# A minibinder against a UbiC transcription regulator-associated domain

## The starting design

The starting design was an 87-residue minibinder modelled against a UbiC transcription regulator-associated domain-containing protein from Cupriavidus pauculus. All structures and effects below came from comparing computed models; none was measured.

Target sequence: MIEQTVGVTVGDIKQTIGATTIRGDMARRLLVEPGVAGLKINRTYLDDAKKPLLITANTYPADKVRFTFWMHRAPKSG

Starting binder sequence: GPLTAVVELDDPLVVLIDAEVLSDDGDGVRVRLRVAVFSDDGEVLSLNEIIVFIPPGETEREFPFEYGVDPDESRERTSFLRVRLRR

This is the structural model for those sequences.
Amino acid sequence: MIEQTVGVTVGDIKQTIGATTIRGDMARRLLVEPGVAGLKINRTYLDDAKKPLLITANTYPADKVRFTFWMHRAPKSG
Amino acid sequence: GPLTAVVELDDPLVVLIDAEVLSDDGDGVRVRLRVAVFSDDGEVLSLNEIIVFIPPGETEREFPFEYGVDPDESRERTSFLRVRLRR
Repeated sequence: MIEQTVGVTVGDIKQTIGATTIRGDMARRLLVEPGVAGLKINRTYLDDAKKPLLITANTYPADKVRFTFWMHRAPKSG
Repeated sequence: GPLTAVVELDDPLVVLIDAEVLSDDGDGVRVRLRVAVFSDDGEVLSLNEIIVFIPPGETEREFPFEYGVDPDESRERTSFLRVRLRR
């Protein structure tokens, strides 16, 4: 059970997914060779007033991650 | 003393964490976290840069974060971190 410390309601979450090359400070902090490919996921969590509560930028080494999405085709008359 | 942030994780993860207070004003405290999550074998699972907001009157707050992905499940794993402010 996850207990909320403060009554904060998350509204929208903006998400961007992109390919990246891990280098520079990021590679150094992670003890990886600069130049490895990565998958970067950025999220901004907004409250009911559209203000940011939490901003994340997550990078995964490309060979360690795969995202699969199921997309459903809605029935249509045309 | 100066305002600092201490970070605790809910799960027993192998991590490197850097926490930096970005601002401390009447509207709250903003903290930047840089979290590297590793497998038991020492391989990088995720690189996370996280900015959290702790409202006025609060000295700690819990936040979700995603780390690593099980390739077979196609889902990010979620854990929680608690940020505590110290003077």

The binder's fourth strand lay alongside a target strand, with backbone hydrogen bonds from Leu47, Glu49 and Ile51 to target Thr59, Ala57 and Ile55. On one side, the binder met the target helix bearing Met26, Arg29 and Leu30. On the other, its fifth and sixth strands reached target Leu54, Arg43 and Tyr60. Each design was built on the current lead, initially this one, and compared with it.

## The fourth, fifth and sixth strands

E58D+E60Y+F80L changed a loop position and two strand positions, none in steady contact with the target. Predicted binding moved neither up nor down, and the current lead stayed. The new side chains made no lasting contact either, which probably explained the tolerance.

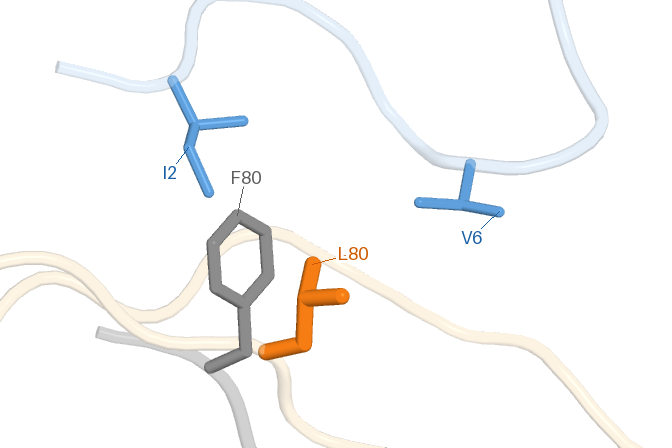
F80L near target Ile2 and Val6, with the old side chain gray, the new one orange and target residues blue. The close-ups each come from a single predicted structure, whose polar contacts are dashed; the text follows the consensus of the predictions, so the two can differ.

In E60D+P64D+G68N, binder Glu60 had been clear of the target, Pro64 had rested on target Leu54, and Gly68 had grazed target Tyr60. Carrying these mutations, the binder was impaired in predicted binding and was set aside. It had no reliable placement from which to read contacts. A charge beside the nonpolar Leu54 was a plausible cost, though the three mutations could not be separated.

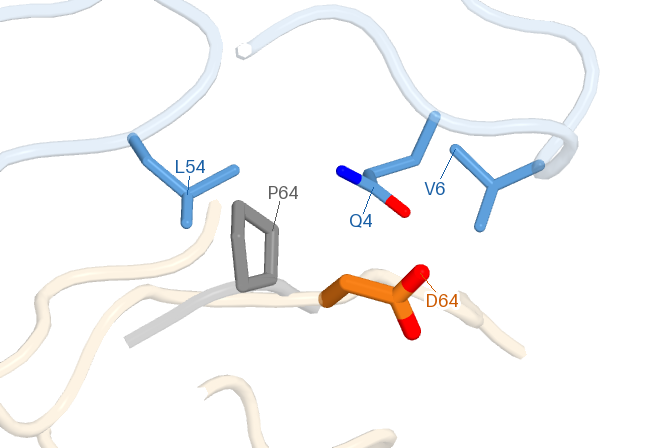
P64D with target Gln4, Val6 and Leu54.

E76D shortened a sixth-strand glutamate that formed a salt bridge with target Arg43, hydrogen-bonded to Tyr60 and lay against Tyr60 and Phe67. The change decreased the binder's predicted affinity and left its position uncertain. Aspartate kept the charge but was one carbon shorter, suggesting that reach mattered here.

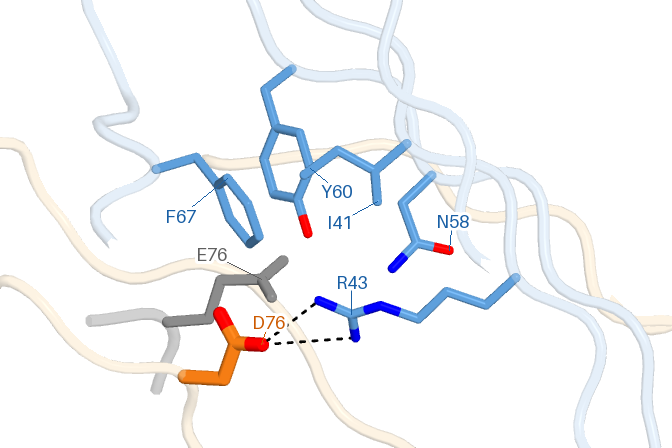
E76D with target Arg43, Tyr60 and Phe67.

L45E+L47F+F63H replaced three nonpolar binder residues. Leu45 had brushed target Tyr60 and Pro61, Leu47 had nestled against Ile22, Met26, Leu30 and Thr59, and Phe63 had covered Leu54. For predicted binding, the combination was detrimental, and no dependable complex emerged. Crowding at position 47 or added polarity at the other two could have been responsible.

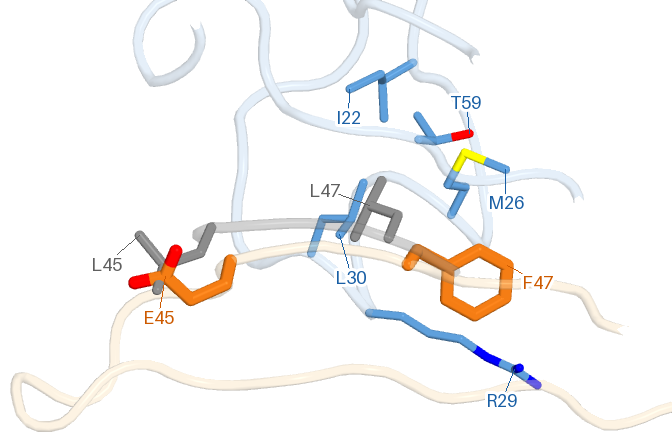
L47F and L45E with target Ile22, Met26, Leu30 and Thr59.

E60M altered only binder Glu60, on the fifth strand and away from the interface. With it present, the binder's grip was expected to hold, and the current lead was retained. Met60 also stayed clear of the target. Some contacts shifted elsewhere, including loss of the salt bridge from binder Asp18 to target Arg29, which therefore seemed dispensable.

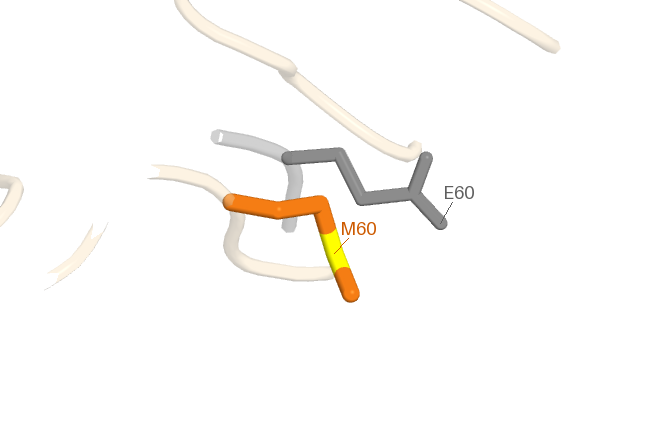
E60M, with no target residue close enough to draw.

S46W+E49S+E76Y changed binder Ser46, which sat against target Tyr60, Glu49, whose backbone paired with target Ala57, and Glu76, the partner of target Arg43. This design was predicted to bind far more loosely than the current lead, with no trustworthy arrangement of the two chains. Tyrosine could not supply the salt bridge, and two new bulky rings may have crowded Tyr60, but neither effect was isolated.

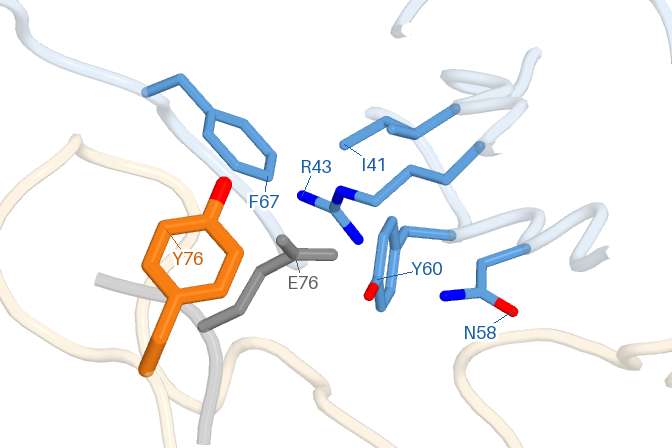
E76Y, laid onto the earlier design's pose, with target Arg43, Tyr60 and Phe67.

## The loops and the Leu54 and Arg29 patches

P71Y replaced a binder loop proline that only skimmed target Lys64 and Arg66. Per the model, binding moved downward, and the binder's placement became doubtful. So light a contact did not explain the loss; the proline may have helped shape its loop.

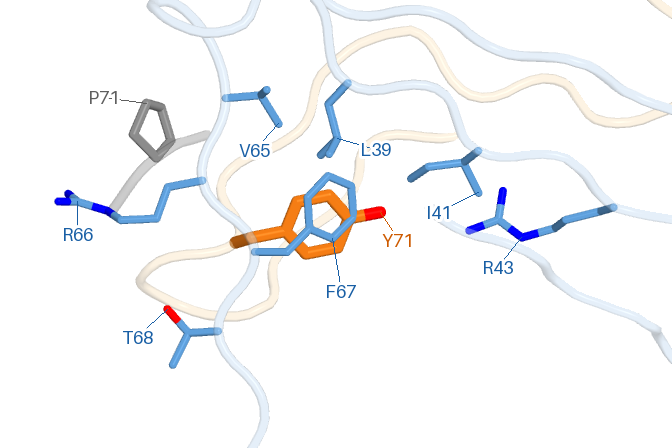
P71Y, overlaid on the earlier design's pose, with target Val65, Arg66 and Phe67.

E43L put leucine in place of the binder loop glutamate that formed a salt bridge with target Lys64. Carrying it, the binder was severely impaired in predicted binding and found no settled position. Leucine offered nothing to the lysine's positive charge, so this charge pair was probably an important anchor.

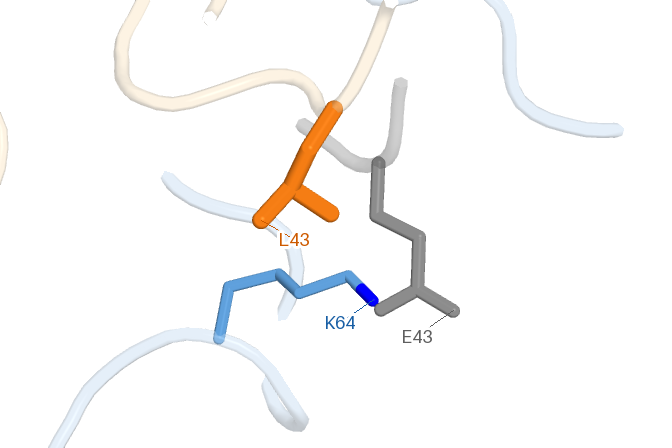
E43L with target Lys64.

P64V exchanged the fifth-strand proline lying on target Leu54 for another small nonpolar residue. The change sharply decreased predicted affinity, and the modelled complex was unreliable. Together with the earlier design containing aspartate here, this suggested that proline's ring shape or backbone restraint mattered beyond hydrophobicity.

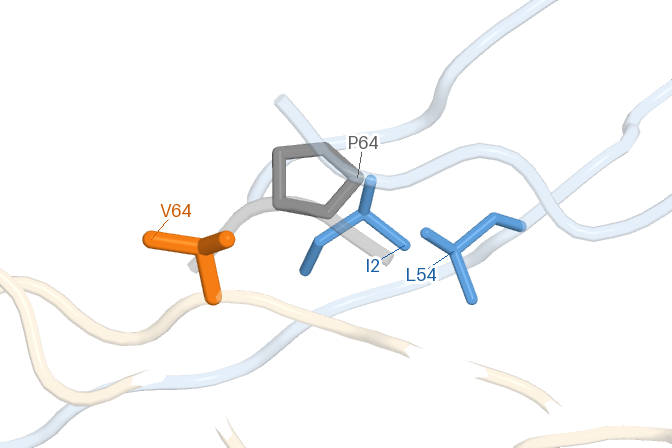
P64V with target Ile2 and Leu54.

D18W+R34K+V69L touched both flanks. Binder Asp18 and Arg34 had lain against target Arg29, the former in a salt bridge, and Arg34 had also paired with target Asp25. Binder Val69 had contacted target Val65. The set was detrimental to predicted binding, so the starting design remained the current lead. With no credible docking to inspect, the cause stayed unresolved.

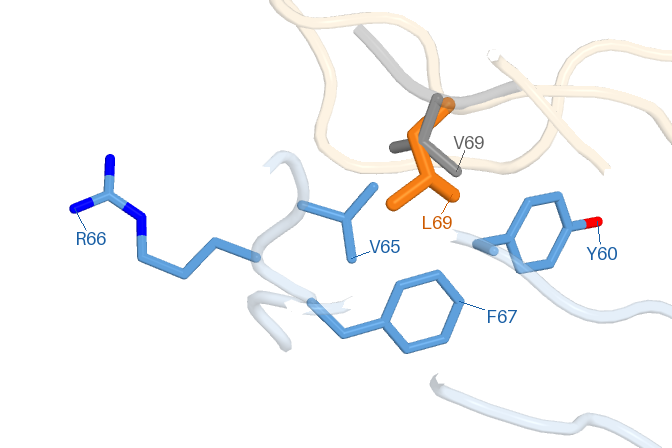
V69L with target Tyr60, Val65 and Phe67.

V44P changed the loop residue just before the binder's fourth strand, where valine touched target Leu30, Val32 and Pro61. With it present, the binder's hold was predicted to tighten greatly, and this design became the current lead. Pro44 kept the same partners. Binder Phe38 now reached target Leu30, Leu47 reached Arg29 and Val69 reached Tyr60, while the salt bridge from binder Arg34 to target Asp25 disappeared. Proline may have stiffened the loop in a shape that suited this nonpolar patch.

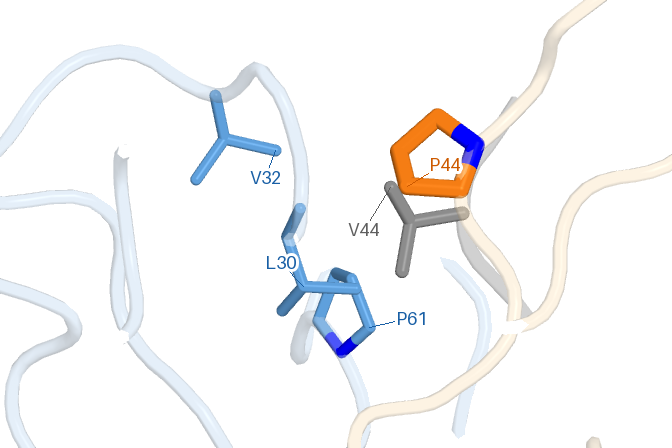
V44P with target Leu30, Val32 and Pro61.

## The faces toward Tyr60 and Arg29

E62T+G68H+V69W was added to the Pro44 design. Binder Glu62 had grazed target Thr5, Gly68 had grazed Tyr60, and Val69 had leaned on Tyr60 and Val65. The result was predicted to bind more tightly than the current lead and replaced it, with all three mutations carried forward.

His68 settled among target Ile41, Tyr60, Val65 and Phe67, with a backbone hydrogen bond to Tyr60. Thr62 only brushed target Thr5 and Val6, and Trp69 made no steady contact. Across the interface, binder Ile17 took over from Asp18 and Arg34 against target Arg29. A ring filling space that glycine had left empty was a plausible reason for the gain, but no design tested G68H alone.

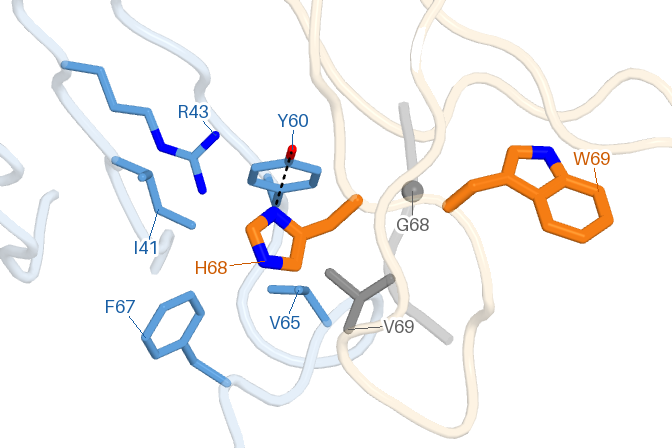
G68H and V69W with target Ile41, Tyr60, Val65 and Phe67.

I17L swapped the second-strand isoleucine resting on target Arg29 for its isomer. Modelled binding moved neither up nor down, and Ile17 was kept. Leu17 made the same contact, although binder His68 lost touch with target Val65. Either branched side chain apparently suited the arginine's flank.

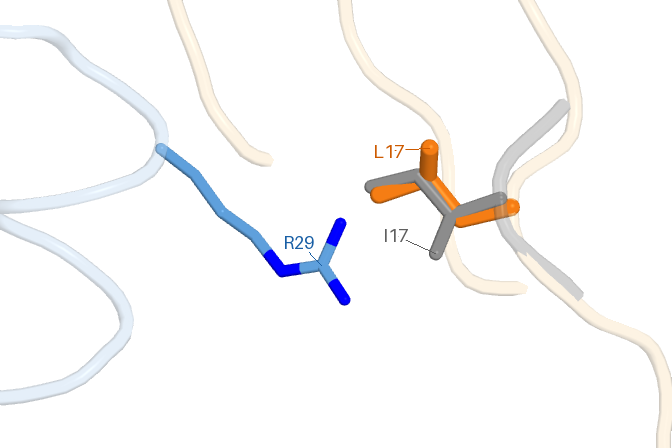
I17L with target Arg29.

## Around the paired strands

F63T removed the binder's aromatic ring from target Leu54. Carrying it, the binder was greatly impaired in predicted binding, and Phe63 stayed. Thr63 scarcely reached target Thr5 and Leu54, and binder Phe53 lost its contact with target Pro52. The return of the salt bridge from binder Asp18 to target Arg29 did not compensate. This site seemed to need a large nonpolar group, consistent with the earlier design containing His63.

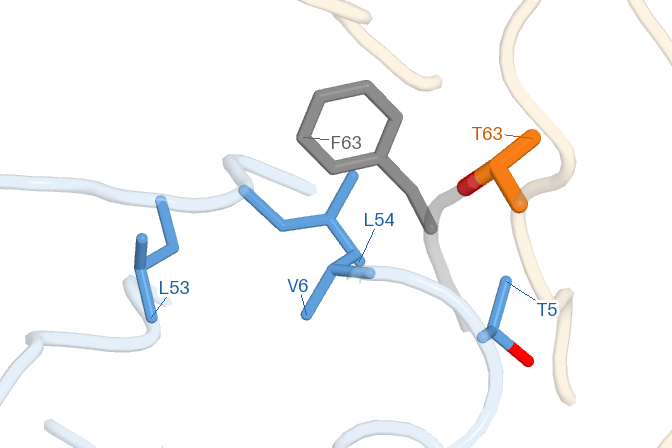
F63T with target Thr5, Val6, Leu53 and Leu54.

In L47M+N48Y+E73Y, binder Leu47 had sat against target Met26, Arg29 and Leu30, Asn48 against Asn58, and the loop residue Glu73 lightly against Arg66. The mutations markedly decreased predicted affinity and were dropped. Met47 kept the backbone bond to target Thr59 but lost Leu30. Tyr48 hydrogen-bonded to target Asn58, and Tyr73 met Phe67. However, binder Pro64 left target Leu54, and Glu66 lost its packing against Tyr45 and its backbone bond to Asn58. The added bulk may have displaced the fifth strand, though no single mutation could be blamed.

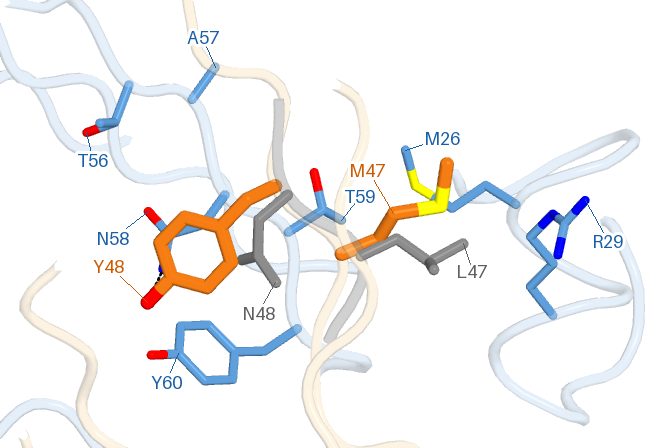
L47M and N48Y with target Met26, Arg29, Asn58 and Thr59.

E49D+F53M+E76Q changed binder Glu49, paired by its backbone with target Ala57, and Glu76, salt-bridged to target Arg43. It also changed Phe53, which by then lay along target Pro52 through Ile55 and made a backbone bond to Leu53. For predicted binding, the combination was strongly detrimental and was not kept. Asp49 preserved its backbone bond, but Met53 only skimmed Leu53, and Gln76 offered Arg43 just a neutral hydrogen bond. Lost aromatic packing and lost charge pairing could both have contributed.

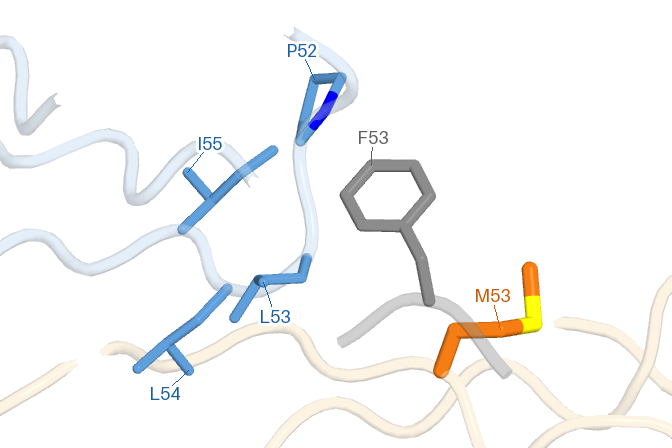
F53M with target Pro52, Leu53, Leu54 and Ile55.

## What the target wants

The best design overall carried V44P+E62T+G68H+V69W. It was predicted to bind far better than the start, with a confidently modelled interface.

Final binder sequence: GPLTAVVELDDPLVVLIDAEVLSDDGDGVRVRLRVAVFSDDGEPLSLNEIIVFIPPGETERTFPFEYHWDPDESRERTSFLRVRLRR

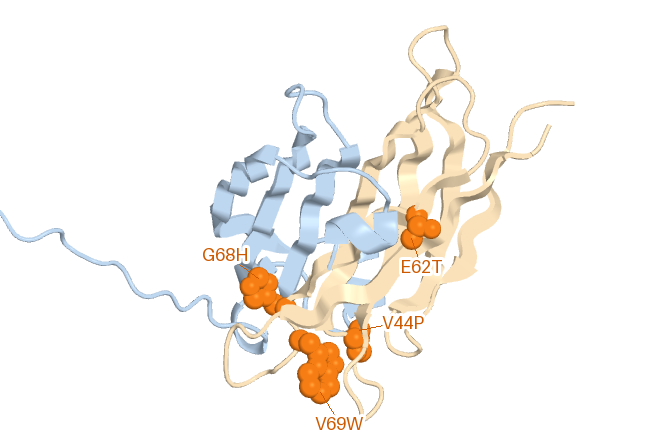
The final complex, with the target pale blue, the binder pale orange and side chains that differ from the start as orange spheres.

The predictions favored a binder strand pairing through residues 47, 49, 51 and 53 with target Thr59, Ala57, Ile55 and Leu53, supported by nonpolar packing on both sides. Binder Pro44, beside target Leu30, gave the clearest gain, and Phe63 and Pro64 suited target Leu54. Leu47, Phe53 and His68 also packed extensively, though they were only changed in combinations.

The models also favored glutamates at binder positions 43 and 76, facing target Lys64 and Arg43, and retained the salt bridge from binder Glu66 to Arg43. They disfavored making position 43 nonpolar, shortening Glu76, shrinking Phe63, or replacing Pro64 or Pro71. Position 17 accepted isoleucine or leucine, and the outlying positions 58 and 60 appeared to leave room for variation.